# Fitting a helical minibinder to a Thorarchaeota YbjN domain

The site posed a mixed chemical problem: a binder had to cover nonpolar side chains, satisfy exposed backbone groups and accommodate charges of both signs nearby. The target was a YbjN domain-containing protein from a Thorarchaeota archaeon, and the starting design was a 93-residue helical minibinder. All structures and outcomes here were computed from models of the interface, and none was measured.

Target sequence: MESEQIRTWLELMRLPYEYDEETRTYVTTYDIEGRSVRVLISPNKPEWIKVRVRLGRIDKIPEENQLSVLREMLVQNFELDDVTFSMDDNGVLYSENDIPRSSNLENFHSEMTAVVLGSLTFVREIGPKYGLDEKDLFE

Starting binder: HKLREEIDQVHKDVNDLELSVAFLKQSKFDSAEEARERAAKILASIDAVYARVAALRGDLDDDTARALADTEDRLRSDIRDTVERAEREERAR

Co-folded model of the target and the binder:
Amino acid sequence: MESEQIRTWLELMRLPYEYDEETRTYVTTYDIEGRSVRVLISPNKPEWIKVRVRLGRIDKIPEENQLSVLREMLVQNFELDDVTFSMDDNGVLYSENDIPRSSNLENFHSEMTAVVLGSLTFVREIGPKYGLDEKDLFE
Amino acid sequence: HKLREEIDQVHKDVNDLELSVAFLKQSKFDSAEEARERAAKILASIDAVYARVAALRGDLDDDTARALADTEDRLRSDIRDTVERAEREERAR
């Protein structure tokens, strides 16, 4: 089962996690340079695992800067190898990656790392540059 | 039970340090001073975590202890190299 594979990988990485049965989502947290980065890991379509970090909301960025933030996120998508910045229908911004279910622990670890590093780039360098307040980071 | 939780916490803290160092390595710095300040904070965290590893040493199997020590050496070397890169880049500006 998809959930069992994710659980096994997290346990092999010795990452503590919580599991939300209703959303079928694992949550693990990295504490990096004074920030808690919550990583959401869930099945996505039968062949894929979605790894993502919630970065913030577009409506918490001053309206005059919103286009610039979105442009910067798209530029970073062009520059980054293993992660995508995205926005959902509700204006929530993410650092995310899809991992094939046929993958292995080494690749899972690498993709988790990439998503977390992308999130740190956003919350330290992109969001604040365009007026996203500290209290709204990861919210 | 309590010992296992302490060992698990050490592994989590080391995982966090690995990502902290990875982020430092990929960072652009406004100055060498910024790089040194961020590096110093990570080094203090490494010191704290590895003091706890030393306190647990008698309870760790040899393979685990060796892996943690190798990780420490790698993290400190990567930090040193990153600060040296920042210093070279500042000189070149």

The binder's first helix made most of the contacts. It ran past a target loop (Met13 to Pro16), a strand (Thr29 to Ile32) and a helical patch that included Val116, Leu117 and Leu120. Binder Arg38, on the second helix, paired with target Glu33. Each round was compared with the working design, the best one up to that point.

## Round 1

Binder His11 to Phe, together with Arg74 to Gln, was predicted to strengthen binding. His11 had hydrogen-bonded to target Arg14 and rested against it. Phe kept only the resting contact, which may suit an aromatic ring beside an arginine. Position 74, on the third helix, had no lasting target contact in either form, though its contribution could not be excluded. Binder Gln26 lost touch with target Leu117. Both replacements entered the working design.

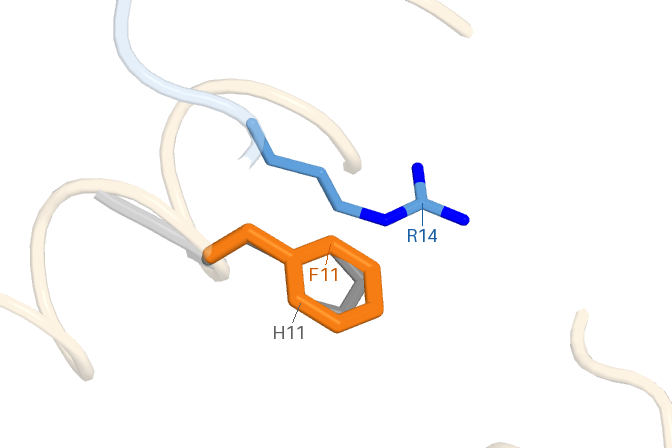
His11 to Phe beside target Arg14, with the old side chain gray, the new one orange and target residues blue. The close-ups each come from a single predicted structure, whose polar contacts are dashed; the text counts only contacts that most of the models share.

## Round 2

With binder Leu19 to Gln and Ile42 to Leu, predicted affinity fell steeply. The variant could not be placed reliably on the target. Leu19 had sat among target Tyr30, Ile32, Thr113 and Val116, a largely nonpolar setting where burying an amide would probably be costly. Ile42, on the second helix, had touched target Glu33. Neither replacement was kept.

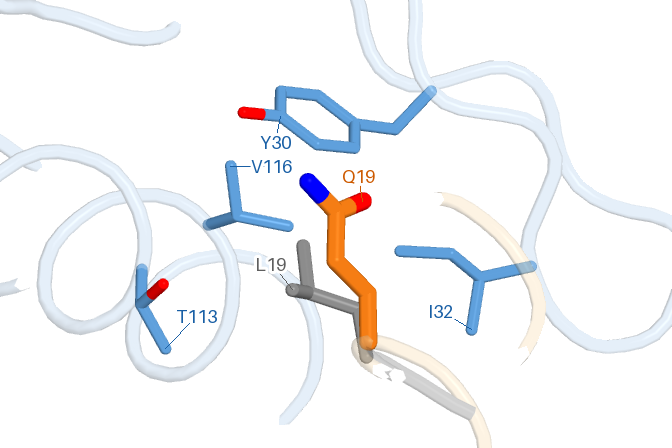
Leu19 to Gln, overlaid on the earlier pose, with target Tyr30, Ile32, Thr113 and Val116.

## Round 3

Binder Phe11 to Trp and Asp16 to Phe were predicted to weaken binding severely, and no trustworthy complex emerged. Asp16 had lain against target Tyr30 and Asp31 and hydrogen-bonded to the Asp31 backbone. A phenyl side chain cannot make that bond, while Trp added bulk beside target Arg14. Either could have contributed, and both were dropped.

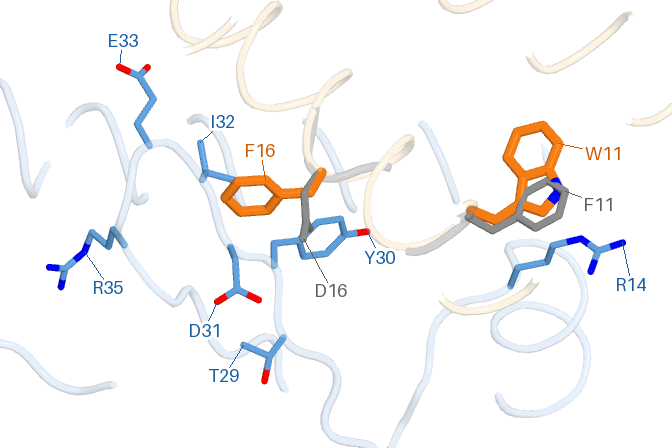
Asp16 to Phe and Phe11 to Trp, overlaid on the earlier pose, near target Arg14, Tyr30 and Asp31.

## Round 4

Changing binder Lys12 to Glu and Arg38 to His brought a large fall in predicted affinity. Glu12 still touched target Pro16 but lost the lysine's salt bridge to Asp31 and its hydrogen bond to the Thr29 backbone. His38 gave up the salt bridge to target Glu33 and only grazed Arg124. A new hydrogen bond from binder Ser27 to target Arg124 apparently could not compensate. The pair was set aside.

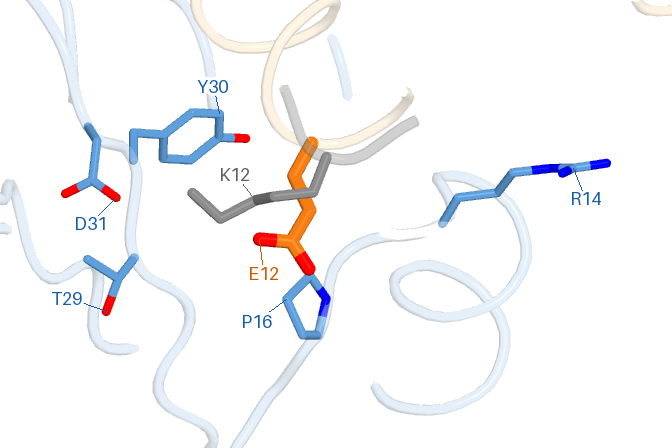
Lys12 to Glu with target Pro16, Thr29 and Asp31.

## Round 5

Binder Phe11 to Tyr with Phe23 to Arg was predicted to weaken binding greatly. Tyr11 still lay against target Arg14. Phe23 had covered target Leu117, Leu120 and Arg124. Arg23 kept the leucine contacts and formed a salt bridge with Glu33, but put positive charge near Arg124, a plausible penalty. Binder Ala22 also left target Leu117, and Gln26 lost its hydrogen bond to Thr121. The working design stood.

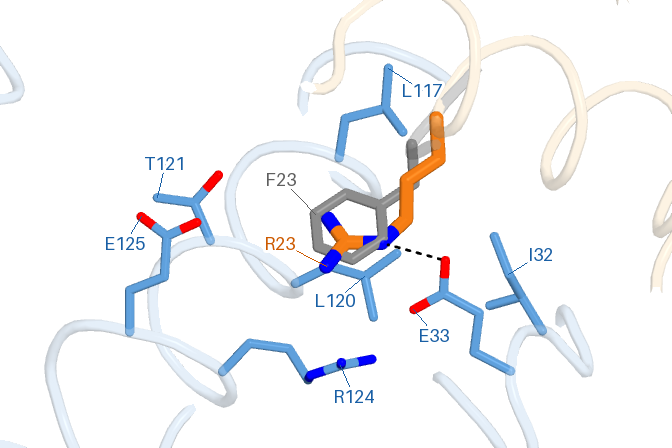
Phe23 to Arg among target Glu33, Leu117, Leu120 and Arg124.

## Round 6

Predicted affinity dropped sharply with binder Phe11 to Leu and Ser27 to Val. Leu11 retained contact with target Arg14, though without an aromatic face. Ser27, in a loop, had only brushed target Glu125, and Val made no lasting contact. Binder Asn15 lost both its hydrogen bond to the target Met13 backbone and its contact with Leu15, suggesting a looser hold on that loop. Neither change was retained.

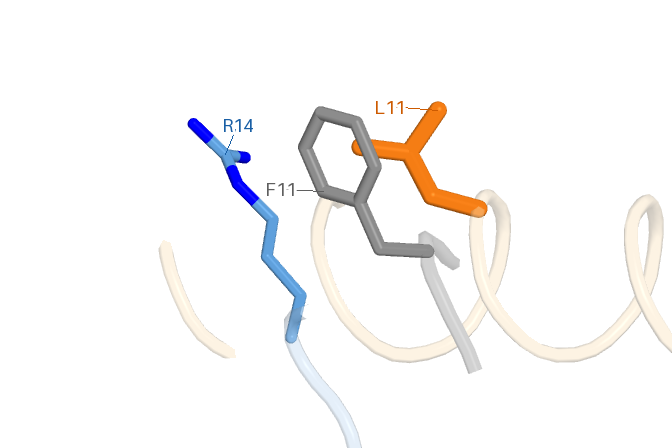
Phe11 to Leu next to target Arg14.

## Round 7

Binder Asp16 to Asn and Leu19 to Ile were predicted to weaken binding by a wide margin. Asn16 kept the bond to the target Asp31 backbone and removed a like-charge pairing, but traded contact with Tyr30 for Ile32. Ile19, branched nearer its backbone, no longer reached target Thr113. Binder Lys12 and Asn15 lost their bonds to the target backbone, which perhaps outweighed a new salt bridge from binder Asp8 to target Arg14. Both were discarded.

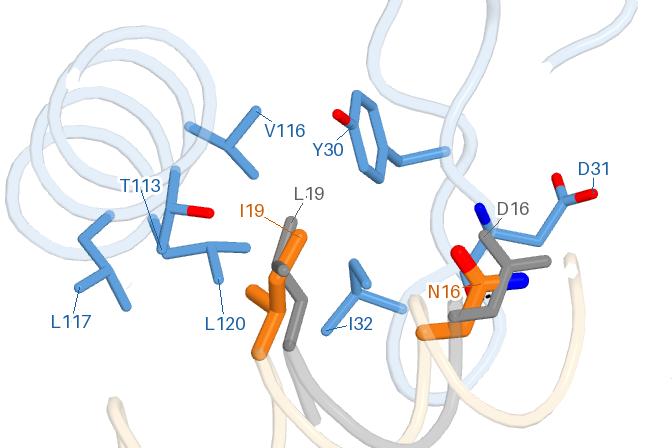
Leu19 to Ile and Asp16 to Asn with target Tyr30, Asp31, Ile32, Thr113 and Val116.

## Round 8

A large loss of predicted affinity followed binder Asp16 to Glu and Gln26 to Lys. Glu16 kept the aspartate's contacts and also reached target Ile32, while Lys26 preserved the hydrogen bond to Thr121. However, binder Asn15 released target Met13 and Leu15, and Leu19 left Val116, even as Asp8 paired with target Arg14. The longer acid may have shifted the helix. The variant was not adopted.

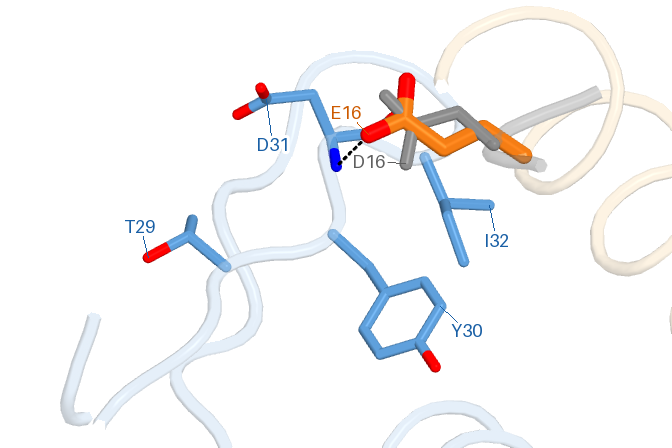
Asp16 to Glu along target Thr29, Tyr30, Asp31 and Ile32.

## Round 9

Binder Leu19 to Ala and Phe23 to Leu left predicted affinity about level. Ala19 touched target Tyr30 and Ile32 but not Thr113 or Val116. Leu23 kept Leu117 and Leu120 and exchanged Arg124 for Glu33. Binder Asn15 lost its Met13 bond but gained contact with target Tyr30 and a hydrogen bond to His109. That rearrangement may have offset the smaller side chains and the loosening of binder Ala22 and Gln26. The working design was unchanged.

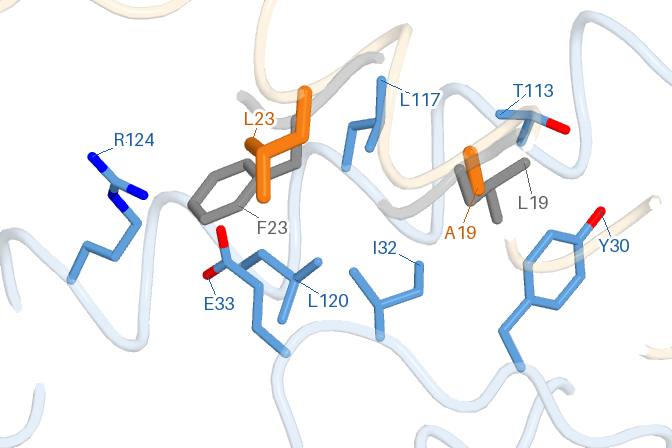
Phe23 to Leu and Leu19 to Ala with target Tyr30, Ile32, Leu117 and Leu120.

## Round 10

Binder Phe11 to Gln plus Ser27 to Thr was predicted to weaken binding. Gln11 still rested against target Arg14, Thr27 lost the serine's faint contact with Glu125, and binder Asn15 parted from target Leu15. Loss of the ring may have mattered, but these small contact changes did not settle the cause. Neither was carried forward.

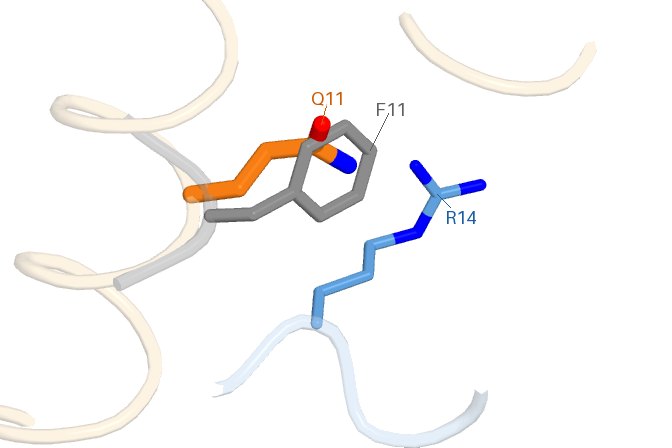
Phe11 to Gln beside target Arg14.

## Round 11

For binder Phe11 to Tyr and Arg38 to Glu, predicted affinity fell a long way. Tyr11 again kept the target Arg14 contact. Glu38 turned a salt bridge with target Glu33 into a meeting of like charges, a likely source of repulsion. Binder Ser27 gained a bond to target Arg124, but Gln26 lost Thr121 and Ile42 lost Glu33. Both replacements were dropped.

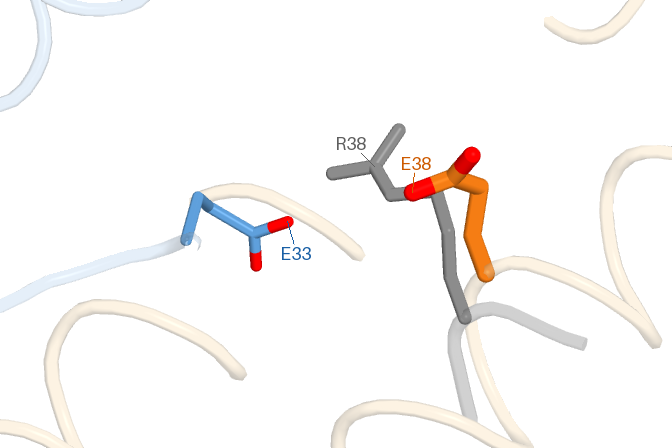
Arg38 to Glu facing target Glu33.

## Round 12

Binder Phe11 to Ile and Lys12 to Arg were predicted to weaken binding heavily. Ile11 stayed against target Arg14. Arg12 preserved the positive charge and the contact with target Pro16, yet made neither the Asp31 salt bridge nor the Thr29 backbone bond. Lysine's compact amino group may fit there better than a broad guanidinium. Binder Asn15 also lost target Met13 and Leu15. The working design stayed.

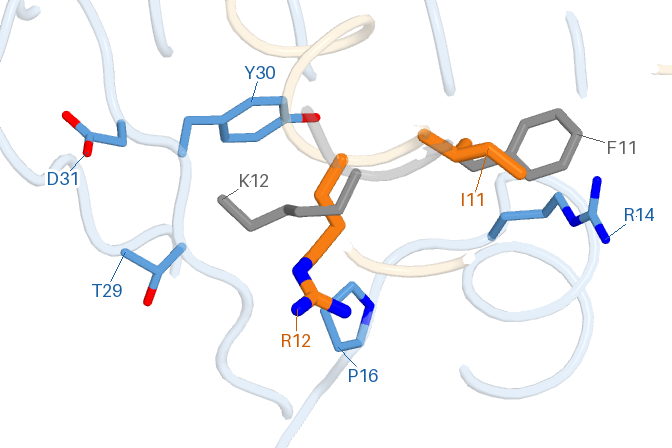
Lys12 to Arg and Phe11 to Ile with target Arg14, Pro16, Thr29 and Asp31.

## Round 13

Replacing binder Ser27 with Tyr and Arg38 with Leu lowered predicted affinity drastically. The model gave no dependable binding arrangement, so the explanation remained tentative. Leu could not reproduce the salt bridge to target Glu33, and Tyr put a large ring where a small loop residue had skimmed target Glu125. Neither was kept.

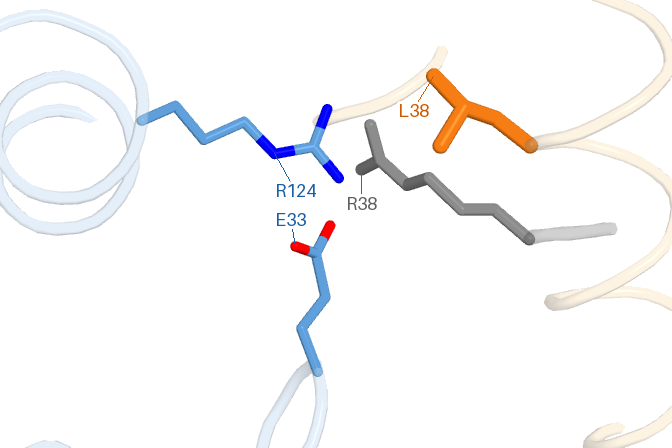
Arg38 to Leu near target Glu33 and Arg124.

## Round 14

Binder Phe11 to Glu with Arg38 to His was predicted to weaken binding substantially. Glu11 formed a salt bridge with target Arg14, but the shorter, mostly neutral His38 only grazed Glu33 and Arg124. As in round 4, binder Ser27 bonded to target Arg124 while Asn15 left Leu15 and Ile42 left Glu33. The new ion pair seemingly did not repay these losses, and the variant was set aside.

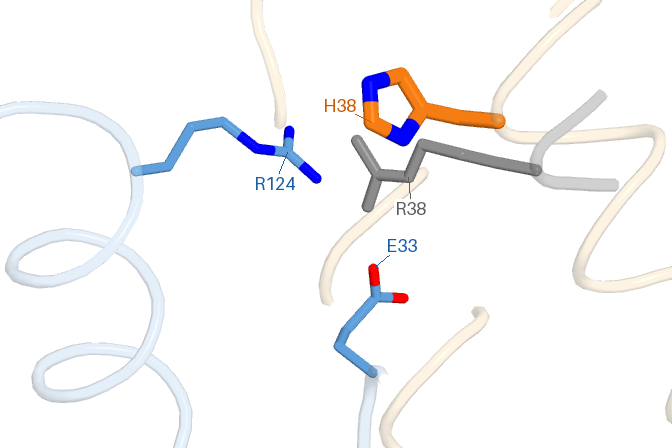
Arg38 to His with target Glu33 and Arg124.

## Round 15

Predicted affinity was far lower with binder Phe11 to Glu and Ile42 to Met. Met42 maintained contact with target Glu33, and binder Glu11 and Asp8 both formed salt bridges with target Arg14. Binder Asn15, however, lost target Met13 and Leu15. Because Arg38 was intact here, the result suggested that Glu11 might itself be a poor substitute for the ring. Both changes were discarded.

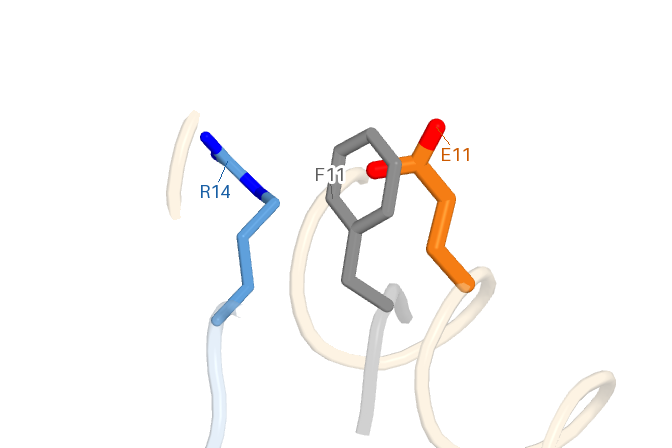
Phe11 to Glu next to target Arg14.

## Round 16

Binder Asn15 to Trp and Asp16 to Asn were predicted to weaken binding considerably. Trp15 spread across target Met13, Leu15, Tyr30 and His109 but gave up the Met13 backbone bond. Asn16 kept its bond to the Asp31 backbone. Binder Asp8 paired with target Arg14, while Lys12 lost its Asp31 salt bridge and Ile42 left Glu33. Wider coverage apparently did not replace those interactions, and the working design stood.

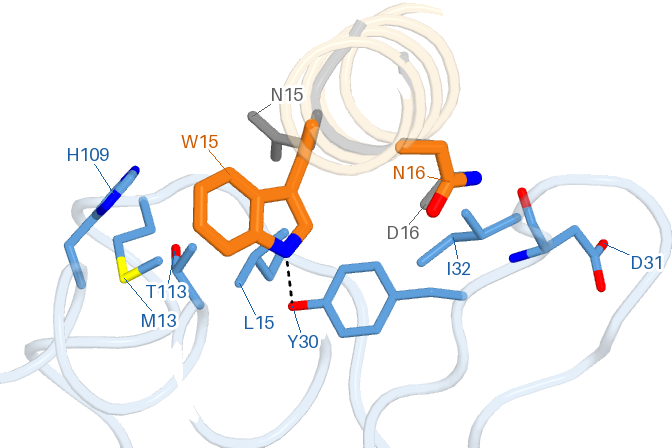
Asn15 to Trp and Asp16 to Asn with target Met13, Leu15, Tyr30, Asp31 and His109.

## Round 17

Binder Asp16 to Gln and Arg38 to Met produced a steep fall in predicted affinity. The position of the binder became uncertain. Gln lengthened the side chain that had bonded to the target Asp31 backbone, and Met removed the charge that had paired with Glu33. Their effects could not be separated, and neither was retained.

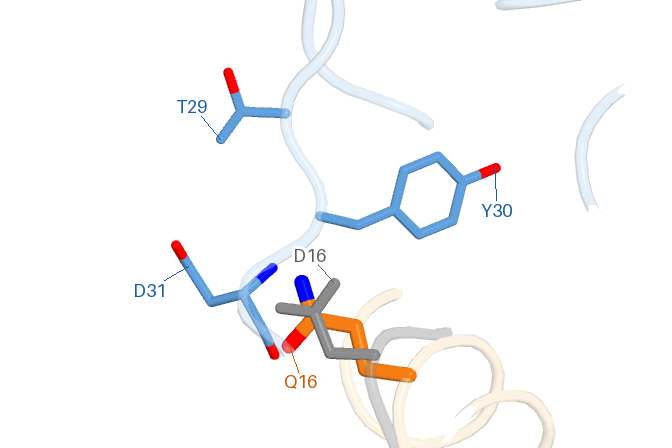
Asp16 to Gln beside target Thr29, Tyr30 and Asp31.

## Round 18

Binder Gln9 to Arg and Leu19 to Met were predicted to strengthen binding. Position 9 had no lasting target contact before or after. Met19 kept target Tyr30, Ile32, Thr113 and Val116 and extended to Leu117, so its flexible nonpolar chain was the likelier contributor, though it was not tested alone. Binder Gln26 regained target Leu117, while Ile42 left Glu33. Both replacements joined the working design.

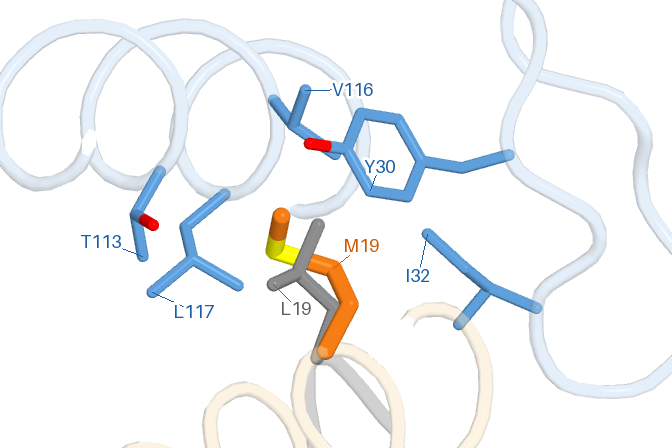
Leu19 to Met among target Tyr30, Ile32, Thr113, Val116 and Leu117.

## The final design

The best design came from round 18 and carried Gln9 to Arg, His11 to Phe, Leu19 to Met and Arg74 to Gln. Its interface was modelled with confidence, and its predicted affinity was far above that of the start.

Final binder: HKLREEIDRVFKDVNDLEMSVAFLKQSKFDSAEEARERAAKILASIDAVYARVAALRGDLDDDTARALADTEDQLRSDIRDTVERAEREERAR

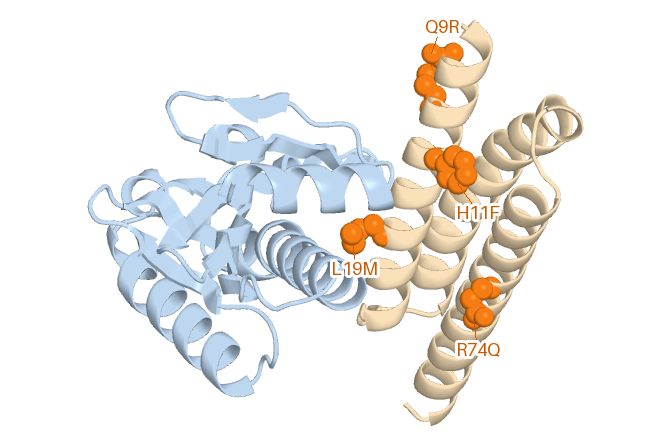
The final complex, with the target pale blue, the binder pale orange and side chains that differ from the start as orange spheres.

## What the target wanted

Since replacements came in pairs, each preference was an inference. The predictions favored nonpolar side chains at binder positions 19 and 23: Met19 between the target's strand and helix, and Phe23 over Leu117 and Leu120, with Ala22 and Gln26 alongside. Smaller nonpolar residues were tolerated together at 19 and 23, whereas variants with Gln19, Ile19 or Arg23 fared badly. Against target Arg14, the favored residue was Phe11.

The polar positions appeared to need exact geometry. The predictions favored binder Lys12 for target Thr29 and Asp31, Asn15 for the Met13 backbone, Asp16 for the Asp31 backbone and Arg38 for Glu33. Every variant that altered Lys12, Asp16 or Arg38 lost much predicted affinity, even though Asp16 sat near a like charge. The models argued against disturbing these anchors, even conservatively, and against trading them for extra bulk or a new salt bridge to target Arg14.